Variants of a minibinder against a Methylobacterium BLUF domain protein

The starting design is a 64-residue minibinder that rests its second and third helices against a largely helical face of a BLUF domain protein from Methylobacterium. All structures and binding effects described here are computed, not measured.

Target sequence: MEGSLLYVSRRMSSDVEIRNIVETSLARNAQLGITGALVASRERFAQILEGSRAAVDALMDSIRRDRRHAGVEVLVYDDIDRRRFADWTLAYSGASVFVDGLIGTLTERATPLPHRGDVHRLIQAIGELARARIWRPGKLGPP

Starting binder sequence: SHRKLNKRETAEFFEAAHARMAADPAFGYDAGTLELLKRLLQRMVASMDPDETFTVDDLERIAN

The two are predicted to dock like this:
């Protein structure tokens, strides 16, 4: 059975550490069959992870122990019939006040009692950031 | 502010915020980014239930 998990956390990592997180995650998640997207904003991480429940659970144990962030909150973890993401990617890394405020506000509204609408809004926003590709290093437009 | 805004008022807030982002060069957003932000804000409004509200503080945190 495949699951989809969304968590948010407080960022405790430098930009260099973000690069290392991404490099490790690309290889590991491909091997585990995990797809999804990571957003690294000014003060926050938000991540969607899709895969077998066993793979996602094992990865979350590692994520909760990682000192490069704190305060991991799982907002939703549902069974899914169809994945949203073809691979795992860094959807956004940057200092936009808008992106950081969006994640923070929707998280605050969704906790401690997850509001289904706010969780869905956050999932859709992460997906849009992943598809936009305007935040990816070295890309100034389509080749 | 603790004032609550309904769906229509939220849409108006976001339209004004997007117009400020587009007009003020200090933000530095290009046209593609401005269109992405507009789409995100419009999807948020479209997702609101009829009686749902956001506070002004919530909206300011997102779009100011």
């Amino acid at each position: 059975m495949e699951g989809s998990l969304l968590y948010v956390s407080r960022r405790m990592s430098s930009d260099v550490e973000i690069r290392n997180i991404v490099e490790t995650s690309l290889a590991r998640n491909a091997q585990l069959g995990i797809t999804g997207a990571l957003v690294a904003s000014r003060e926050r991480f938000a991540q969607i992870l899709e895969g077998s429940r066993a793979a996602v659970d094992a990865l979350m144990d590692s994520i909760r122990r990682d000192r490069r962030h704190a305060g991991v909150e799982v907002l939703v973890y549902d069974d899914i019939d169809r994945r949203r993401f073809a691979d795992w990617t860094l959807a956004y890394s940057g200092a936009s006040v808008f992106v950081d405020g969006l994640i923070g506000t929707l998280t605050e509204r969704a906790t401690p009692l997850p509001h289904r609408g706010d969780v869905h809004r956050l999932i859709q926003a992460i997906g849009e950031l992943a598809r936009a590709r305007i935040w990816r290093p070295g890309k100034l437009g389509p080749p | 502010s603790h004032r609550k805004l309904n769906k229509r008022e939220t849409a108006e807030f976001f339209e004004a915020a997007h117009a400020r982002m587009a007009a003020d060069p200090a933000f530095g957003y290009d046209a593609g980014t401005l269109e992405l932000l507009k789409r995100l804000l419009q999807r948020m409004v479209a997702s609101m239930d009829p009686d749902e509200t956001f506070t002004v503080d919530d909206l300011e945190r997102i779009a100011n």

Binder L37, L40, L41 and I62 gather around target F98. Flanking this hydrophobic center, binder R39 and R43 form salt bridges with target E128, while binder E52 and D58 pair with target R109.

The first step makes the edit T33M in helix 2, where the threonine lies against target I134. After this edit, the binder shows a large predicted gain in affinity over the start. The methionine grazes target Y92, S96 and V99, and binder Y29 now packs against target S96. A longer nonpolar side chain may suit this edge, though such light contacts hardly explain the size of the gain. This variant becomes the current lead.

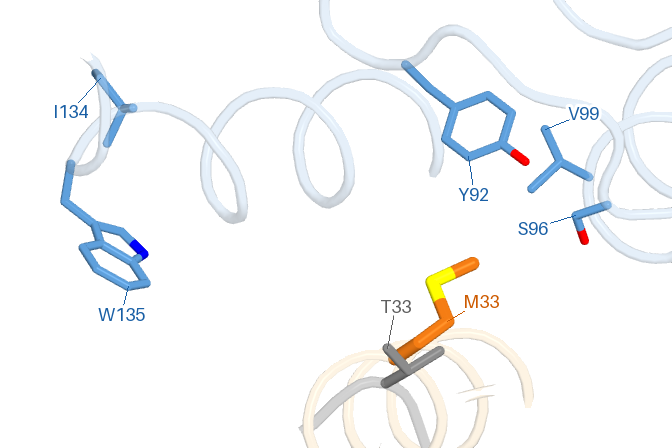
T33M with target Y92, S96, V99 and I134, showing the old side chain in gray, the new in orange and target residues in blue. In every panel, a dashed line is a polar contact in that particular model; the discussion ignores those that don't recur across predictions.

Step two combines L41F, F54Y and R61E. Binder L41 touches target F98, the loop residue F54 lies against target R109 and R121, and binder R61 hydrogen-bonds to target T105 and pairs with E108. The model expects binding to fall sharply and cannot place the variant reliably. Glutamate may repel target E108, but its effect is not isolated.

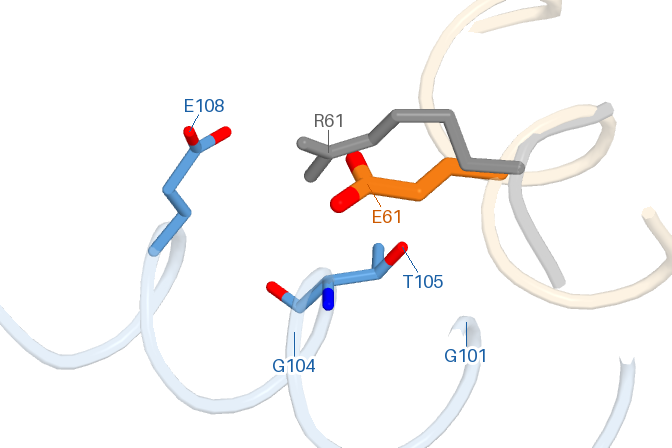
R61E, overlaid on the lead's pose, with target T105 and E108.

Step three pairs L36F with R61L, replacing a leucine against target E128, L129 and A132 and the arginine beside target E108. This sequence is predicted to bind far more loosely, with no dependable pose. The phenylalanine may crowd its site, and leucine cannot supply the salt bridge.

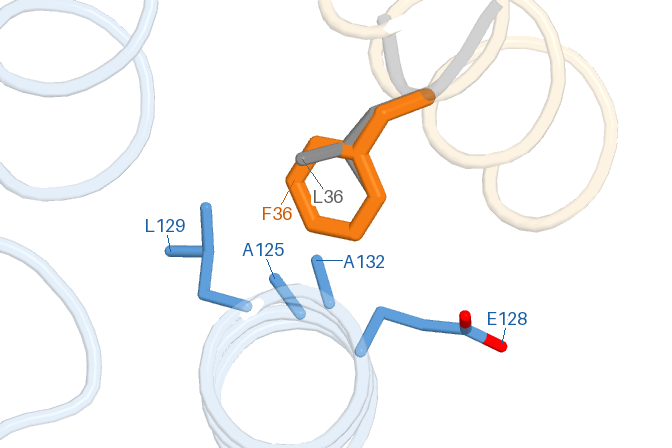
L36F, overlaid on the lead's pose, with target E128, L129 and A132.

Step four, F54E, replaces the ring against target R109 and R121. The binder shows a large computed loss in affinity, and its placement is uncertain. Although an acid might seem suited to these arginines, the position probably depends on nonpolar packing along their side chains.

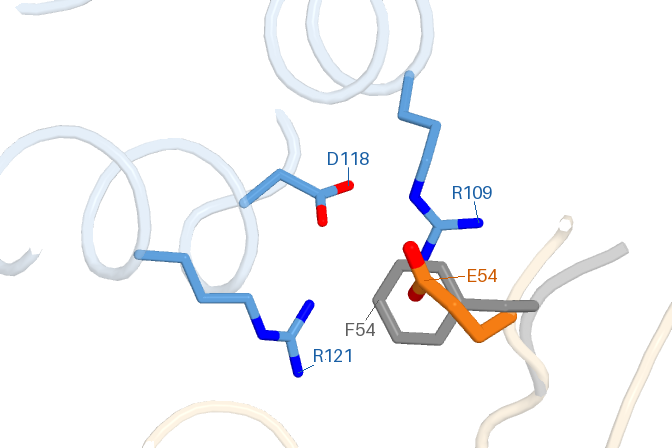
F54E, overlaid on the lead's pose, with target R109, D118 and R121.

Step five makes F27I, L40A and E52R. Binder F27 brushes target V97, binder L40 meets target F98, A125 and E128, and binder E52 forms salt bridges with target R109 and R121. Binding is expected to fall steeply, and no clear pose emerges. Alanine could leave a central cavity, while arginine would face positive charges.

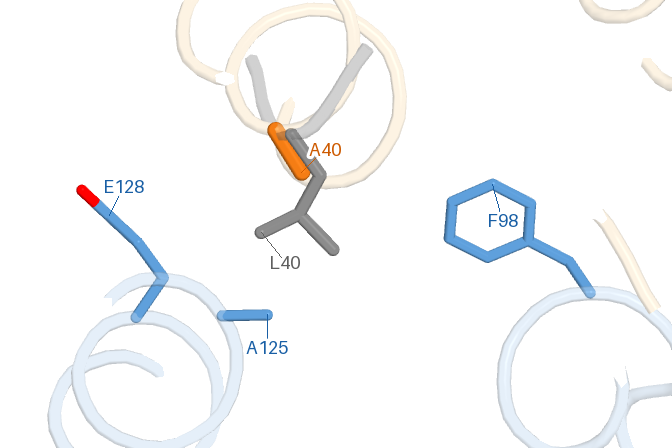
L40A, overlaid on the lead's pose, with target F98, A125 and E128.

Step six, E52K with F54Y, alters the loop residues that engage target R109 and R121. The sequence is modelled as binding much more loosely, without a settled position. Charge reversal is a plausible cause, although the added hydroxyl may contribute.

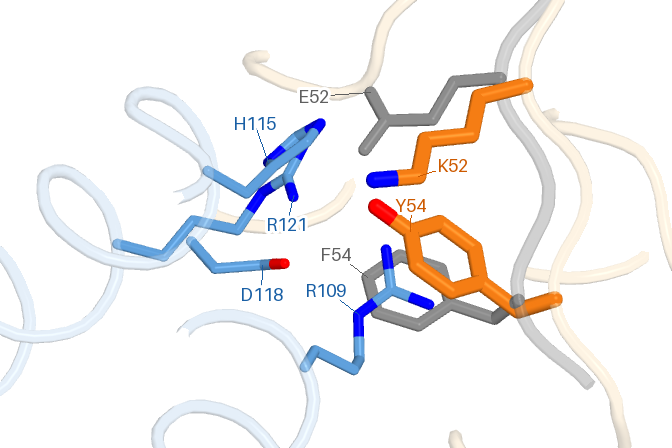
E52K and F54Y, overlaid on the lead's pose, with target R109 and R121.

Step seven makes R43G and D58W, whose original residues form salt bridges with target E128 and R109, respectively. Predicted affinity drops far below that of the current lead, and the binder has no reliable placement. Losing these charge pairs probably matters, and glycine may also destabilize helix 2.

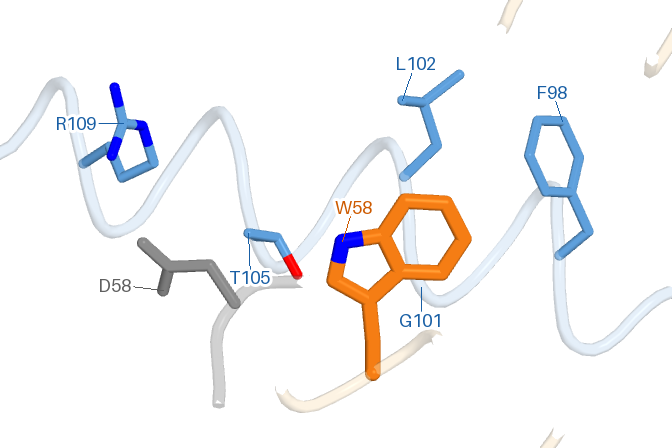
D58W, overlaid on the lead's pose, with target T105 and R109.

Step eight, R61Y, replaces the helix 3 arginine that contacts target T105 and E108. The model expects binding to weaken greatly. The tyrosine lies against target G101, G104 and T105 and hydrogen-bonds to target R44. These contacts apparently do not make up for the lost salt bridge and T105 hydrogen bond, a reading consistent with the variants carrying R61E and R61L.

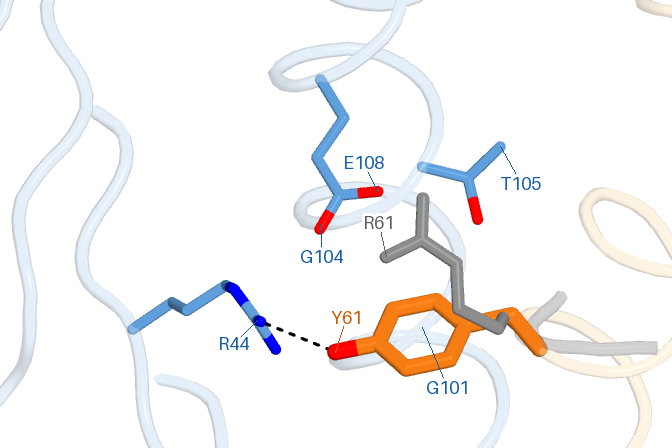
R61Y with target R44, G101, G104, T105 and E108.

Step nine introduces S47W and I62W. The serine hydrogen-bonds to target R121, and the isoleucine nestles among target F98, L102 and T105. The sequence is predicted to bind far less tightly, with no trustworthy pose. Either tryptophan may be too bulky for its site.

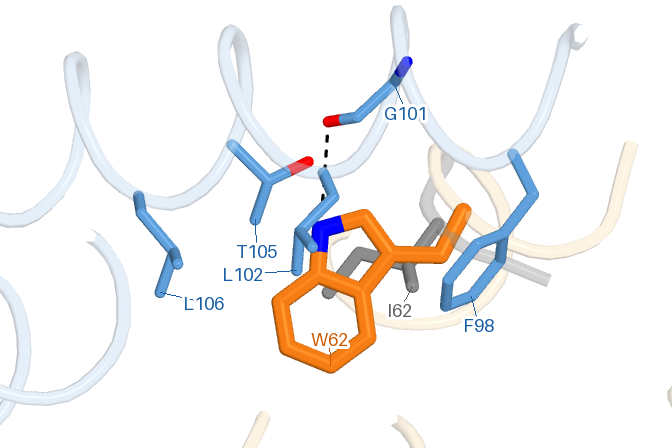
I62W with target F98, L102 and T105.

Step ten combines the loop edits Y29P and F54W. The tyrosine hydrogen-bonds to target S96, and the phenylalanine rests on target R109 and R121. The binder shows a large loss in modelled affinity. Proline makes no lasting contact, while tryptophan additionally reaches target T105 and L106. The binder shifts, parting its L36 from target A132 and breaking its D58 salt bridge to target R109, so the extra packing may come at the expense of overall fit.

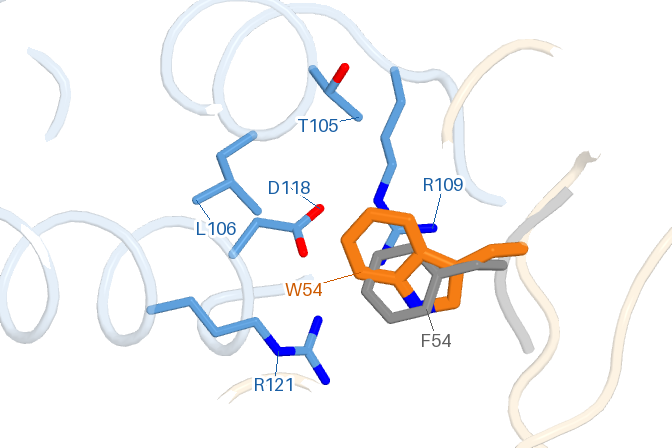
F54W with target T105, L106, R109 and R121.

Step eleven makes L36V, L37I and D58E. Binder L36 touches target E128, L129 and A132, binder L37 meets target F98, and binder D58 contacts target T105 and R109. The model expects binding to rise. Valine now touches target I134, while isoleucine and glutamate retain their predecessors' partners. Packing against target E128 passes from binder R43 to R39, with R43 now near the like-charged target R131, and binder Y29 loses its packing on target S96. Similar chemistry in new shapes may refine the fit, though no single edit can be credited. All three enter the current lead.

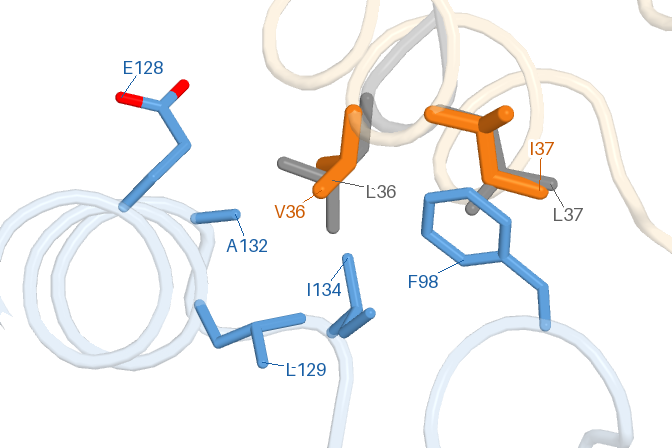
L36V and L37I with target F98, E128, L129, A132 and I134.

Step twelve pairs R39K with M44H, replacing an arginine salt-bridged to target E128 and a methionine against target L102. The sequence is predicted to bind about as tightly as the current lead. Lysine touches target E128 without the salt bridge, histidine meets target R121, and binder F54 gains target L106. Gains and losses may cancel, and neither edit is kept.

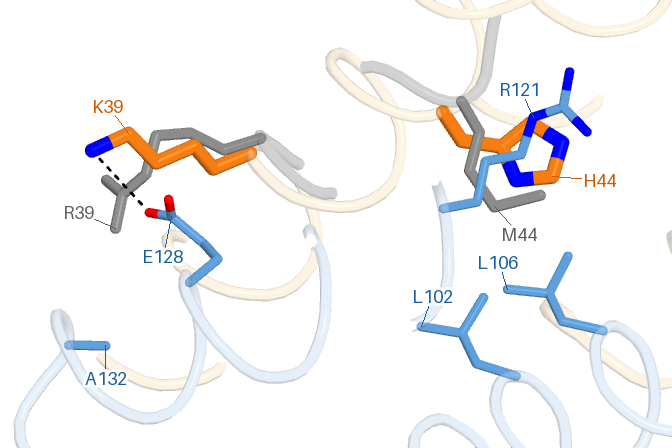
M44H and R39K with target L102, L106, R121 and E128.

Step thirteen, V36R, replaces the valine against target I134. Computed affinity falls heavily, and the pose is unresolved. Together with the variant carrying L36F, this suggests a site suited to modest aliphatic side chains.

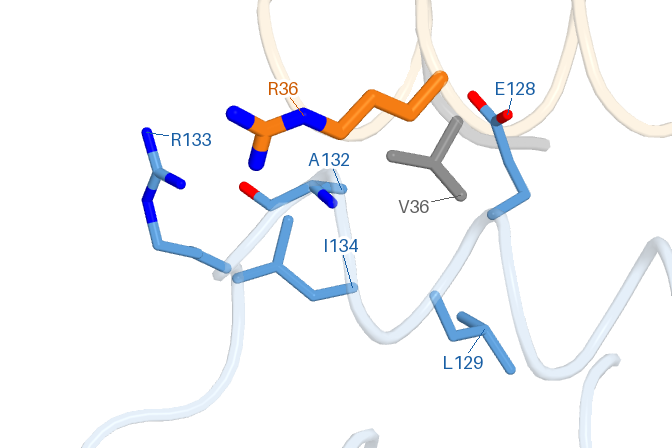
V36R, overlaid on the lead's pose, with target L129, A132 and I134.

Step fourteen makes Y29L, E52D and F54E. Binder Y29 hydrogen-bonds to target S96, binder E52 pairs with target R109 and R121, and binder F54 leans on target R109. The model expects much weaker binding and finds no convincing placement. F54E, unfavorable alone in an earlier lead, may be sufficient explanation.

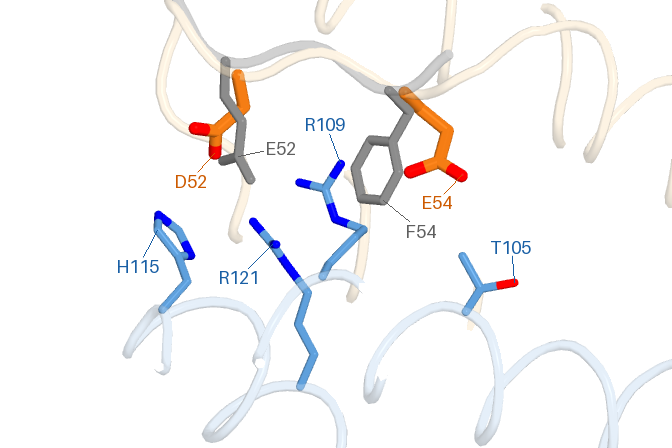
F54E and E52D, overlaid on the lead's pose, with target R109 and R121.

Step fifteen makes L40I and L41M. Both leucines touch target F98, and the first also meets target A125 and E128. This sequence is predicted to bind more tightly. Those contacts persist, isoleucine adds target L129, and binder M21, Y29 and M33 gain packing against target F98, S96 and Y92, respectively. The pair probably fills the hydrophobic center more completely, and both edits join the current lead.

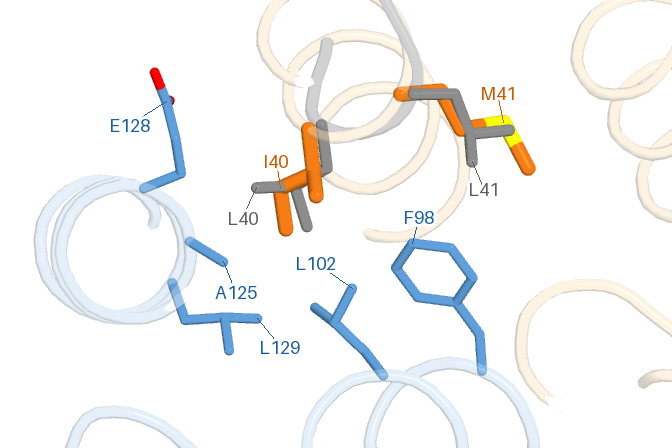
L40I and L41M with target F98, A125, E128 and L129.

Step sixteen, D30G, changes a loop residue with no persistent target contact. The binder shows roughly the same predicted affinity as the current lead. Glycine likewise makes no steady contact, which may explain the parity, although binder R39 loses its salt bridge to target E128. The edit is not carried forward.

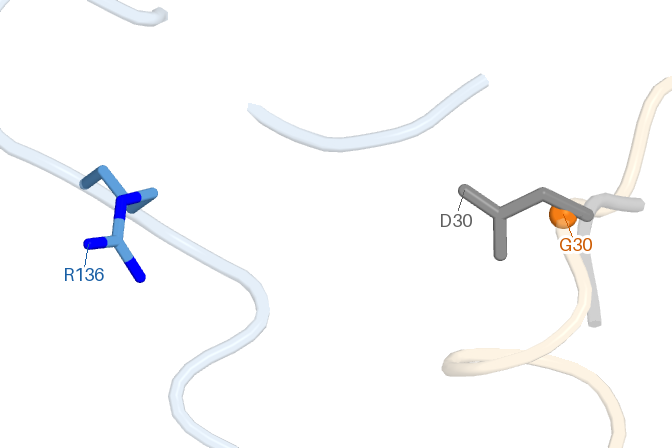
D30G with target R136.

Step seventeen combines M44E, E58Q and I62L. Binder M44 touches target L102, binder E58 pairs with target R109, and binder I62 sits among target F98, L102 and T105. Binding is expected to fall sharply. The binder adopts another pose, with its E44 and L62 against target V97 and its Q58 disengaged. Placing charge at a hydrophobic contact, removing a salt bridge or reshaping position 62 could each disfavor the original arrangement.

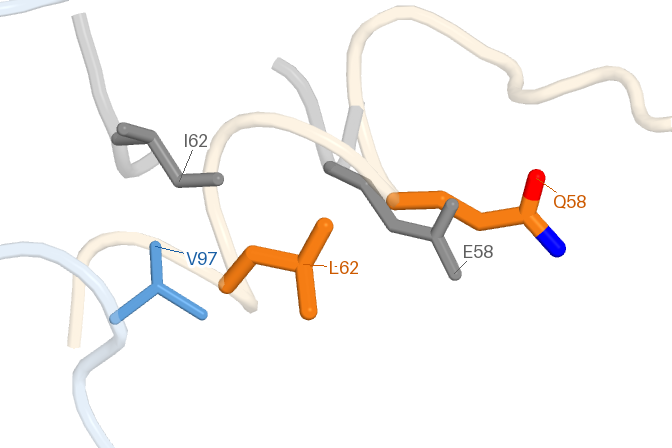
I62L and E58Q with target V97, the lead overlaid on the variant's pose.

Step eighteen pairs R39K with I62L, changing the arginine at target E128 and the isoleucine at target F98, L102 and T105. The sequence is modelled as binding far more loosely. The pose again differs, with lysine disengaged and leucine forming a backbone-to-backbone hydrogen bond with target V97. Because R39K is tolerated alongside M44H, I62L is the likelier cause, although it is never tested alone.

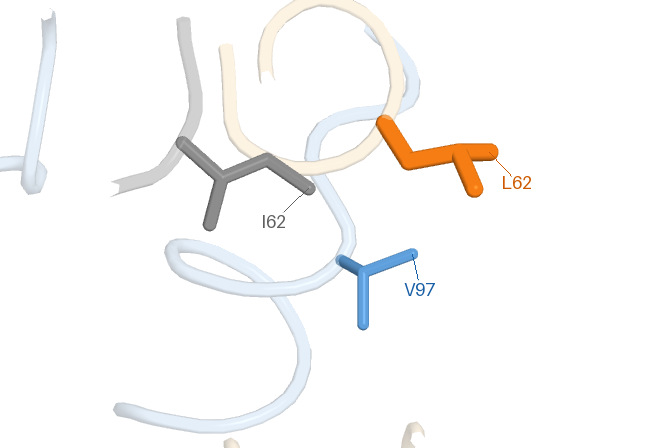
I62L with target V97, the lead overlaid on the variant's pose.

The best design overall is that of step fifteen, carrying T33M, L36V, L37I, L40I, L41M and D58E. It is predicted to bind far better than the start, through a confidently modelled interface.

Final binder sequence: SHRKLNKRETAEFFEAAHARMAADPAFGYDAGMLEVIKRIMQRMVASMDPDETFTVDELERIAN

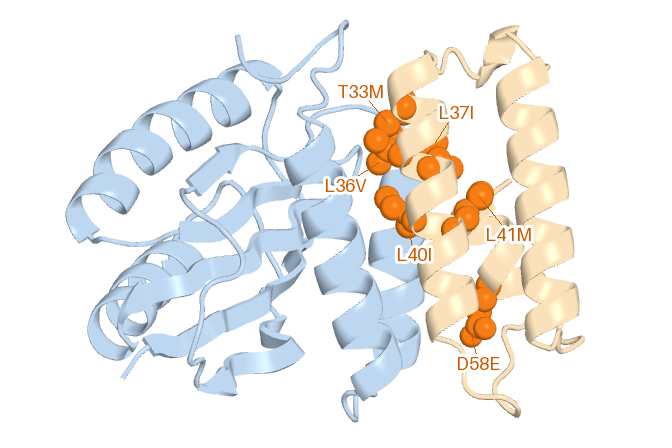
The whole final complex, with the target in pale blue, the binder in pale orange and side chains that differ from the start as orange spheres.

The predictions favor a hydrophobic center around target F98 and L102, supplied by binder M21, I37, I40, M41, M44 and I62. Beside it, they favor methionine at binder position 33, the only edit to improve predicted binding on its own, and a compact aliphatic residue at 36. Around the rim, the favored designs match the target's charges: acids at binder 52 and 58 face target R109, the former also R121, and arginines at binder 43 and 61 face target E128 and E108. They also keep binder F54 against the target's arginines, and hydrogen bonds from binder Y29 and S47 to target S96 and R121.

Binder positions 30, 39 and 44 appear to allow some variation. The predictions most directly disfavor arginine at 36, glutamate at 54 and tyrosine at 61. Less certainly, since the evidence comes from combined edits, they argue against reversing the rim charges, shrinking position 40, adding tryptophans at the interface or replacing I62, even with leucine.